Minibinder variants against an Enterococcus PTS EIIA domain

The target was a PTS EIIA type-2 domain-containing protein from Enterococcus.

Target sequence: MVKKEIMYQTNFQTKEELFQGVTAFLVDKGFATAEFEAALREREERFPTGLPSEPPAAIPHSDGTYAKEDVIVGILNEQPLEFYQMGTNKSTLLHPRIVFVLLVRDKVTHLDQLQRIIEKAKDHDFLVRLQDASDEGQFTSLIQEEL

Starting binder: MSEEKLKRKGEELIEKMEKVLEKYKKTGKREDLQEFMVYLDGLIDIPNEDLKEQIDNLISILESLNIKDEELKRQIKDSIEILKEIKQ

Computed backbone of the complex, before any changes:
């Protein structure tokens, strides 16, 4: 069972601040160890996770070394962040407000969840509804029921 | 058991990557190459000692593409370098 958590209307100024903030959130809940922050930063630097969807999104992830639970955190940030496009080496910059952070212990489950999120991100209507959510309750329902 | 499932997932990803490259050859749509790049992200985390020949084949296909859009050409060049890196 993969837990689905949310962070609605966060004020991170950079993806690095988001990595720090989401890791603190996960550590506080007992879901991850503090090393997850550096793992996210290192993985993103080598292999960017921006999705050129409409609206754009990002799926920061690392291996399950620092996971205590299987969790997806759906994040809506107040302002666009900067993420490079997945499958490139810093050749295309995207500006998502929607970020899905993936924390999964098992490699097979991790790959399955990553692919599932990527397929869901093809749903333009779903992404628009996430970005335009009127309140935290609506955002939570979209993440917990439709993701 | 988990290693066997992960190996099968890697083979499935490579098959999907090959199919989307063949689709691109027919359509010329940038969306097909963007989908290839998404599958590539999944492949990064998979042990690939048994997949090196298939990865070489993907690189060969990518190098044969006639891409006119300069940004897409740059993106595909990056994808080739990523494939070379993970192949080791």

Every structure and binding outcome below is a computed prediction rather than a measurement.

Variant 1. I46L + D78E improved predicted binding over the starting binder. In a binder loop, L46 touched target L111 as isoleucine had. In helix 4, E78 kept the aspartate's contacts with target T88 and N89 and its hydrogen bonds to S91 and the N89 backbone, and also settled against S91. Binder D45 gained a hydrogen bond to target H61. The longer glutamate may fit this target loop better, although neither swap was tested alone. This variant became the parent, the design on which further swaps were made.

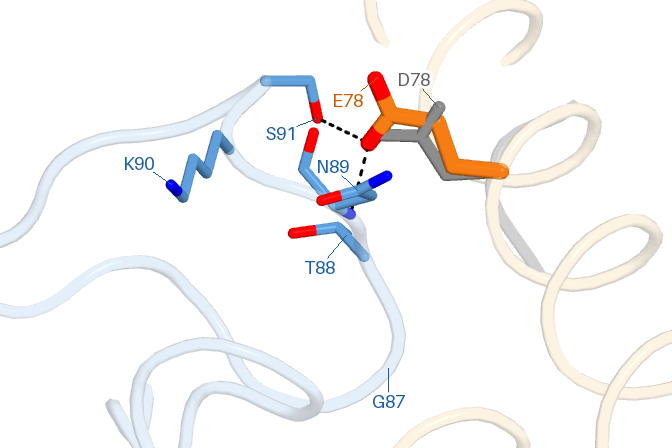
D78E beside target residues G87 to S91, with the old side chain in gray, the new one in orange and the target in blue. In every panel, a dashed line is a polar contact in that particular model; only those that persist from model to model count as bonds in the text.

Variant 2. K9E + L46F was a poorer predicted binder than the parent and was dropped. In helix 1, K9 had touched target L111 and formed a salt bridge with D112, whereas E9 met only V108. F46 lay against target K107 instead of L111, and binder D45 lost its bond to target H61. Reversing the charge near an aspartate and moving both side chains off L111 are plausible costs, but they could not be separated.

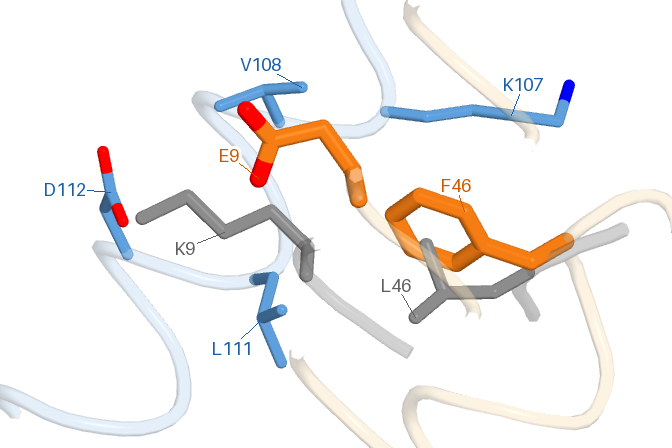
K9E + L46F with target K107, V108, L111 and D112.

Variant 3. With Q34W + E78Q, predicted binding was reduced. In helix 2, Q34 had rested on target P52, and tryptophan spread further, onto L51, I118, A121 and K122. Q78 kept hydrogen bonds to target S91 and the N89 backbone but no longer sat snugly against S91, and binder R74 also lost that contact. Either swap may have been responsible, and the ring's wider footprint did not make the pair worth keeping.

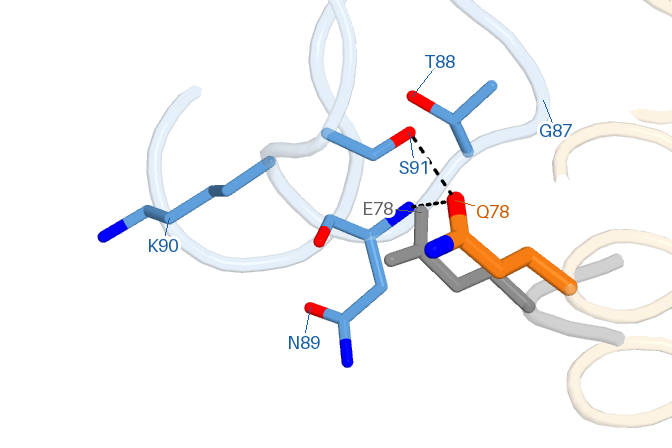
E78Q with target residues G87 to S91.

Variant 4. L13M + S79G was predicted to impair binding severely and was discarded. L13 in helix 1 had leaned on target L111, while methionine only grazed Q115. In helix 4, glycine removed the hydrogen bond from S79 to the target G87 backbone, and binder E71 lost its bond to target T92. Glycine also tends to destabilize helices, so a looser hold on this target loop is one possible explanation, though the methionine may share the blame.

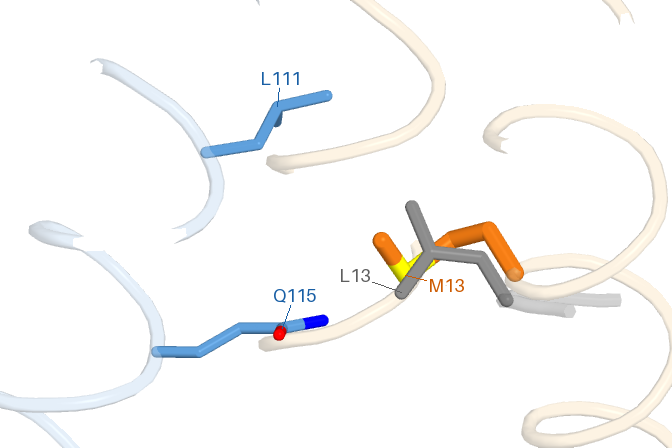
L13M with target L111 and Q115.

Variant 5. V38T scored above the parent in predicted binding. In the middle of helix 2, threonine touched target M86 and I118, just as valine had. The two side chains have nearly the same branched shape, with a hydroxyl replacing a methyl, but no new hydrogen bond appeared and the contacts did not explain the gain. The new parent carried V38T + I46L + D78E.

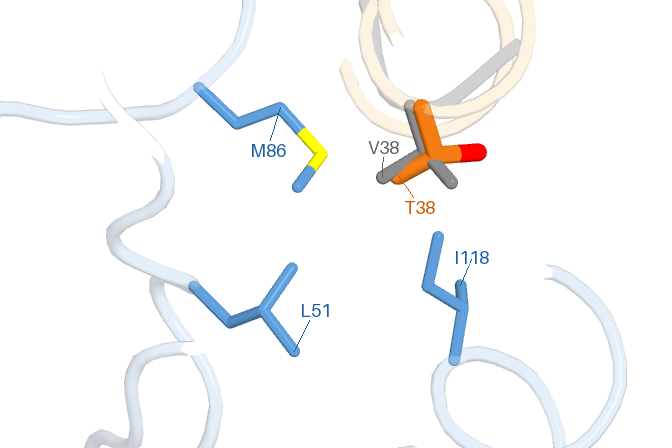
V38T with target L51, M86 and I118.

Variant 6. D41G reduced predicted binding and was not kept. From helix 2, D41 had made a salt bridge with target R43, a hydrogen bond to H61 and a contact with M86. Glycine left only faint contact with target R43, M86 and L114. Since this swap stood alone, it suggested that the site benefits from an acidic side chain reaching the arginine, although glycine may also have loosened the helix.

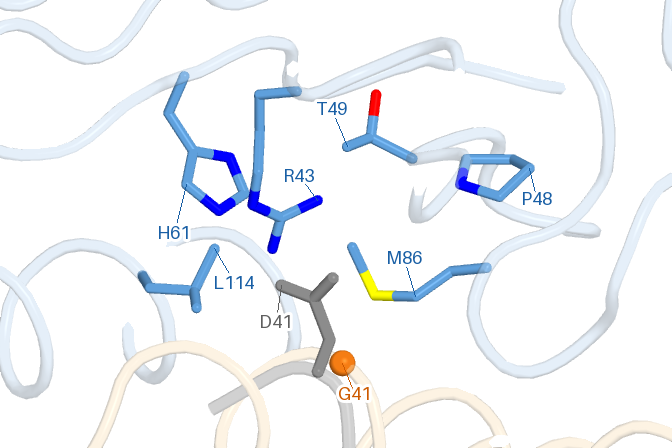
D41G with target residues including R43, H61, M86 and L114.

Variant 7. M37F + G42M left predicted binding about unchanged. Both swaps were in helix 2. F37 kept the methionine's contact with target G87 and added T88. G42 had scarcely reached target L111 and L114, and M42 lay against both, as well as Q115. Binder L13, however, lost target L111, and binder E35 came near the like-charged target E119. These changes may have offset the added contact, and the parent stayed.

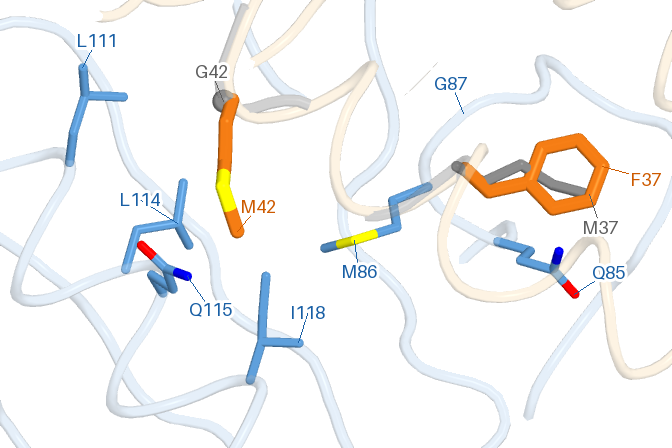
M37F + G42M with target residues including G87, L111, L114 and Q115.

Variant 8. Q34N scored level with the parent in predicted binding. The shorter amide in helix 2 still touched target P52 and added a hydrogen bond to Q85. Binder Q75 also bonded to target Q85, while binder I86 lost contact with target F47. New polar bonds often gain little because they replace bonds to water, which may have applied here. Q34 was retained.

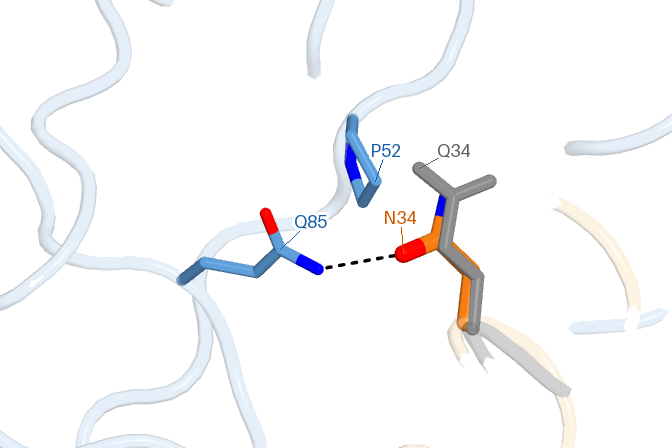
Q34N with target P52 and Q85.

Variant 9. E35D + M37F made no clear difference to predicted binding and was not carried forward. In helix 2, D35 preserved the glutamate's salt bridge with target K122, so either length of acid could reach the lysine. F37 again touched target T88 as well as G87, and binder E78 gained a hydrogen bond to the target K90 backbone, with no net benefit.

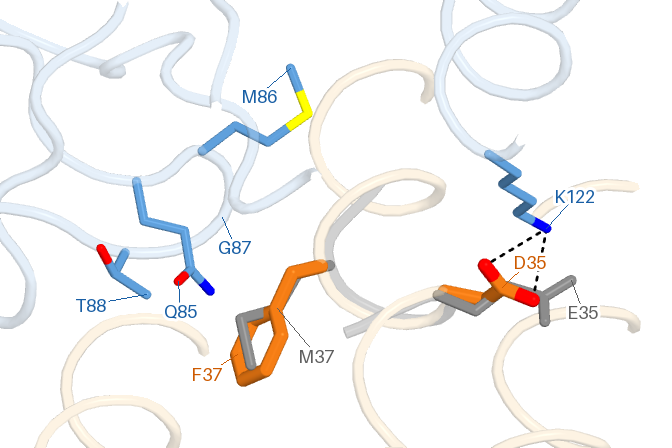
E35D + M37F with target residues including G87, T88 and K122.

Variant 10. For I44E + E71K, predicted binding fell below the parent's. I44 in helix 2 had rested on target F47, and glutamate kept that contact while adding a salt bridge with R43. In helix 4, K71 lay against target T92, which E71 had only brushed. The added contacts did not account for the decline. A charged group may suit the F47 ring less well than isoleucine does, but the lysine could not be ruled out. Both swaps were dropped.

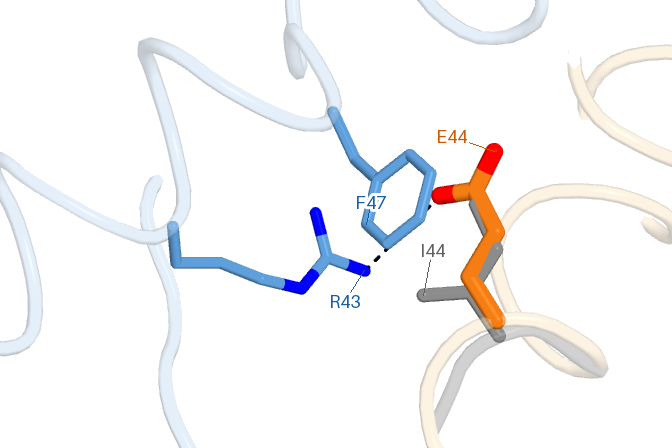
I44E with target R43 and F47.

Variant 11. Q34R + E35D was about as good a predicted binder as the parent, which remained in place. R34 touched target P52 as glutamine had, and its charge found no salt-bridge partner on the target. D35 again paired with target K122. With both interactions preserved, this part of helix 2 appeared tolerant of changes in the length of its polar side chains.

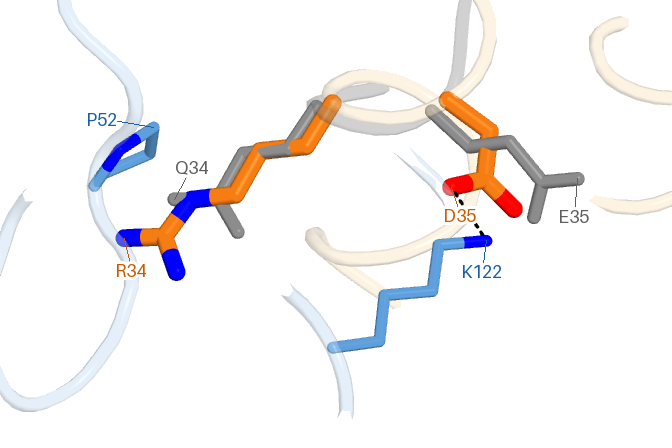
Q34R + E35D with target P52 and K122.

Variant 12. G42M alone had no appreciable effect on predicted binding. Methionine extended from helix 2 to target L114 and Q115, where glycine had offered almost no contact. Meanwhile binder K9 and L13 both lost contact with target L111, and binder E35 again approached target E119. The larger side chain seemed to trade one set of contacts for another, and G42 stayed.

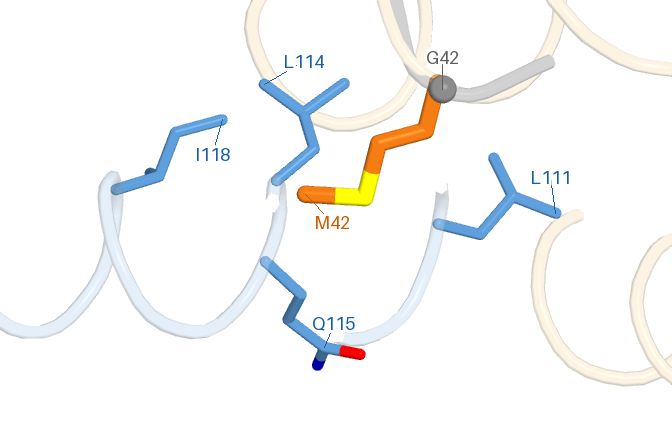
G42M with target L111, L114, Q115 and I118.

Variant 13. With M37F + E71Q, predicted binding held steady. F37 once more covered target G87 and T88, and in helix 4, Q71 formed a hydrogen bond to target T92, which the glutamate had hardly reached. Neither swap was adopted. Phenylalanine at binder position 37 had now widened the contact in several pairings without improving any of them over the parent.

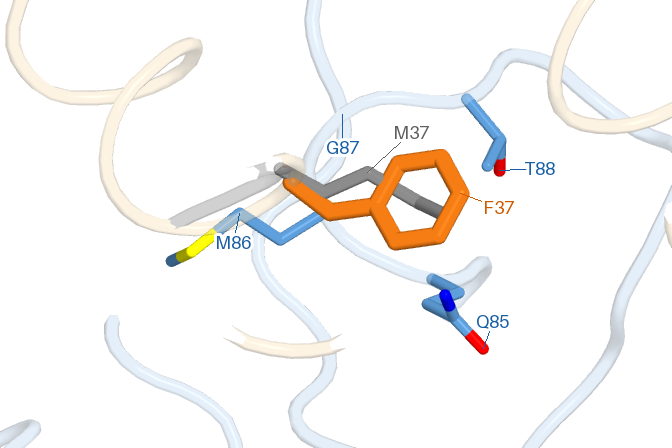
M37F with target residues Q85 to T88.

Variant 14. G42M + I76V was predicted to bind much like the parent and was set aside. M42 again met target L114 and Q115, while binder L13 lost target L111. Position 76 in helix 4 made no lasting target contact as either isoleucine or valine. The result matched G42M alone, suggesting that the missing carbon at 76 mattered little.

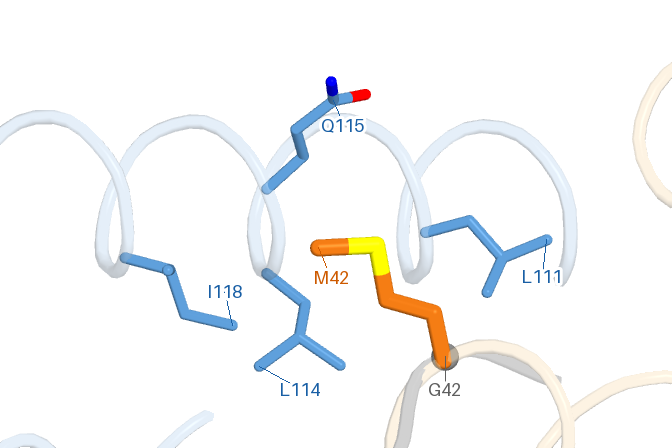
G42M, from the pair with I76V, beside target L111, L114, Q115 and I118.

Variant 15. R74Q left predicted binding essentially where it was. The arginine in helix 4 had lain against target S91, and glutamine only skimmed it. That contact and the positive charge therefore seemed dispensable, although removing them offered no advantage and the parent kept R74.

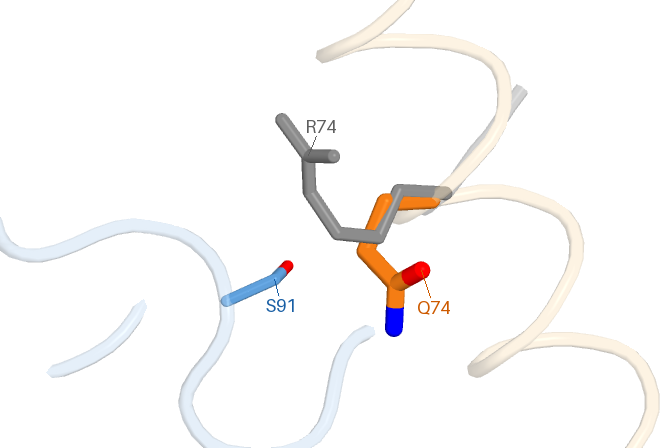
R74Q with target S91.

Variant 16. I44W was a far poorer predicted binder and was discarded. Where isoleucine in helix 2 had touched target F47, tryptophan pressed against R43, R46 and F47. Binder L40 and D41 gained contact with target F47, but binder E85 lost it. The hydrogen bonds from binder D45 to target H110 and from binder E78 to the target S91 backbone also disappeared. The bulky ring probably crowded this spot and disturbed the fit well beyond it.

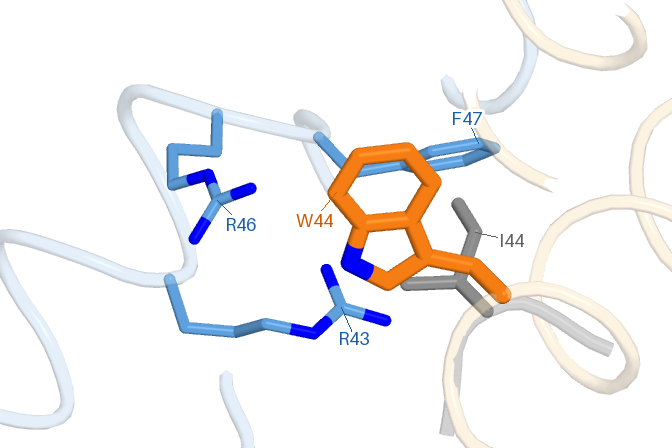
I44W with target R43, R46 and F47.

Variant 17. D41E produced no clear change in predicted binding, so aspartate stayed. The longer acid in helix 2 kept the salt bridge with target R43 and the contact with M86, and touched H61 without hydrogen bonding to it. Set beside D41G, this suggested that an acidic side chain filling the site mattered more than that particular hydrogen bond.

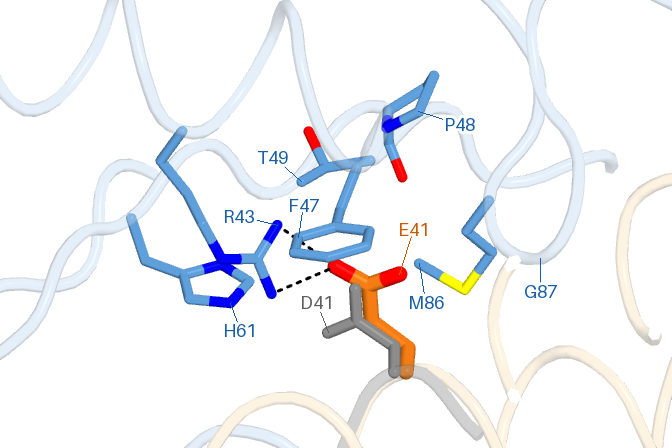
D41E with target residues including R43, H61 and M86.

Variant 18. Predicted binding was likewise unchanged with E81T, which was not kept. E81 in helix 4 had only glanced off target N89, and the shorter threonine made no persistent contact. The position appeared to lie too far toward the edge of the interface to contribute much.

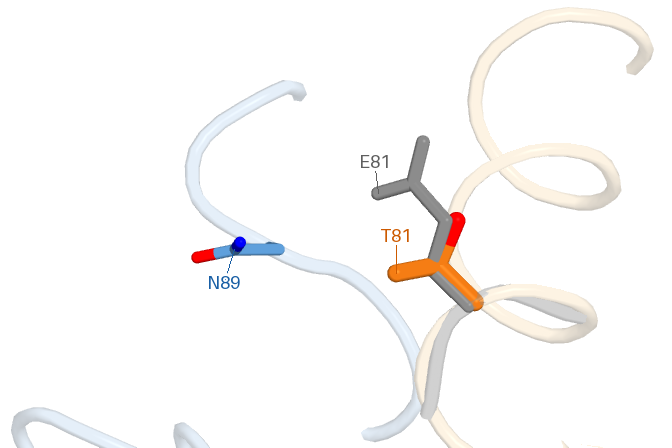
E81T with target N89.

The best design overall was variant 5, which carried V38T + I46L + D78E. Its predicted binding was far better than that of the starting binder, and its interface was modeled with confidence.

Final binder: MSEEKLKRKGEELIEKMEKVLEKYKKTGKREDLQEFMTYLDGLIDLPNEDLKEQIDNLISILESLNIKDEELKRQIKESIEILKEIKQ

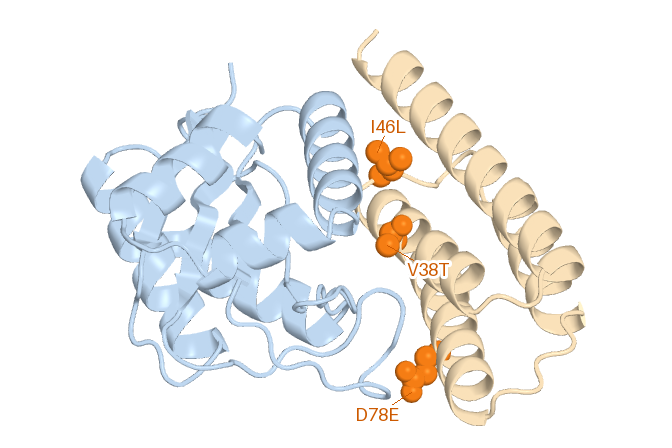
The final complex, with the target in pale blue, the binder in pale orange and the side chains changed by V38T + I46L + D78E as orange spheres.

The predictions favored a binder with an acidic helix 2 face opposite target R43 and H61. Aspartate or glutamate served at binder position 41, with D45 also pairing with target R43 and bonding to H61 and H110. Moderately sized side chains suited the nearby hydrophobic surfaces: isoleucine at 44 against target F47, and threonine rather than valine at 38 against target M86 and I118.

Along the target loop from G87 to T92, the favored design offered hydrogen-bonding side chains at binder Q75, E78 and S79, with I82 covering target F47, G87 and T88. Binder K9 and E85 paired with target D112 and R46, while L13 and L46 met target L111. Support for these positions came only from combined swaps or modeled contacts, so their individual worth remained uncertain.

The predictions argued most directly against glycine at binder position 41 and tryptophan at 44. They also disfavored L13M + S79G strongly, along with K9E + L46F, Q34W + E78Q and I44E + E71K, each as a pair. Extra bulk at binder positions 37 and 42 and the tested changes at 74 and 81 were tolerated without benefit, and touching more of the target was not by itself a sign of better predicted binding.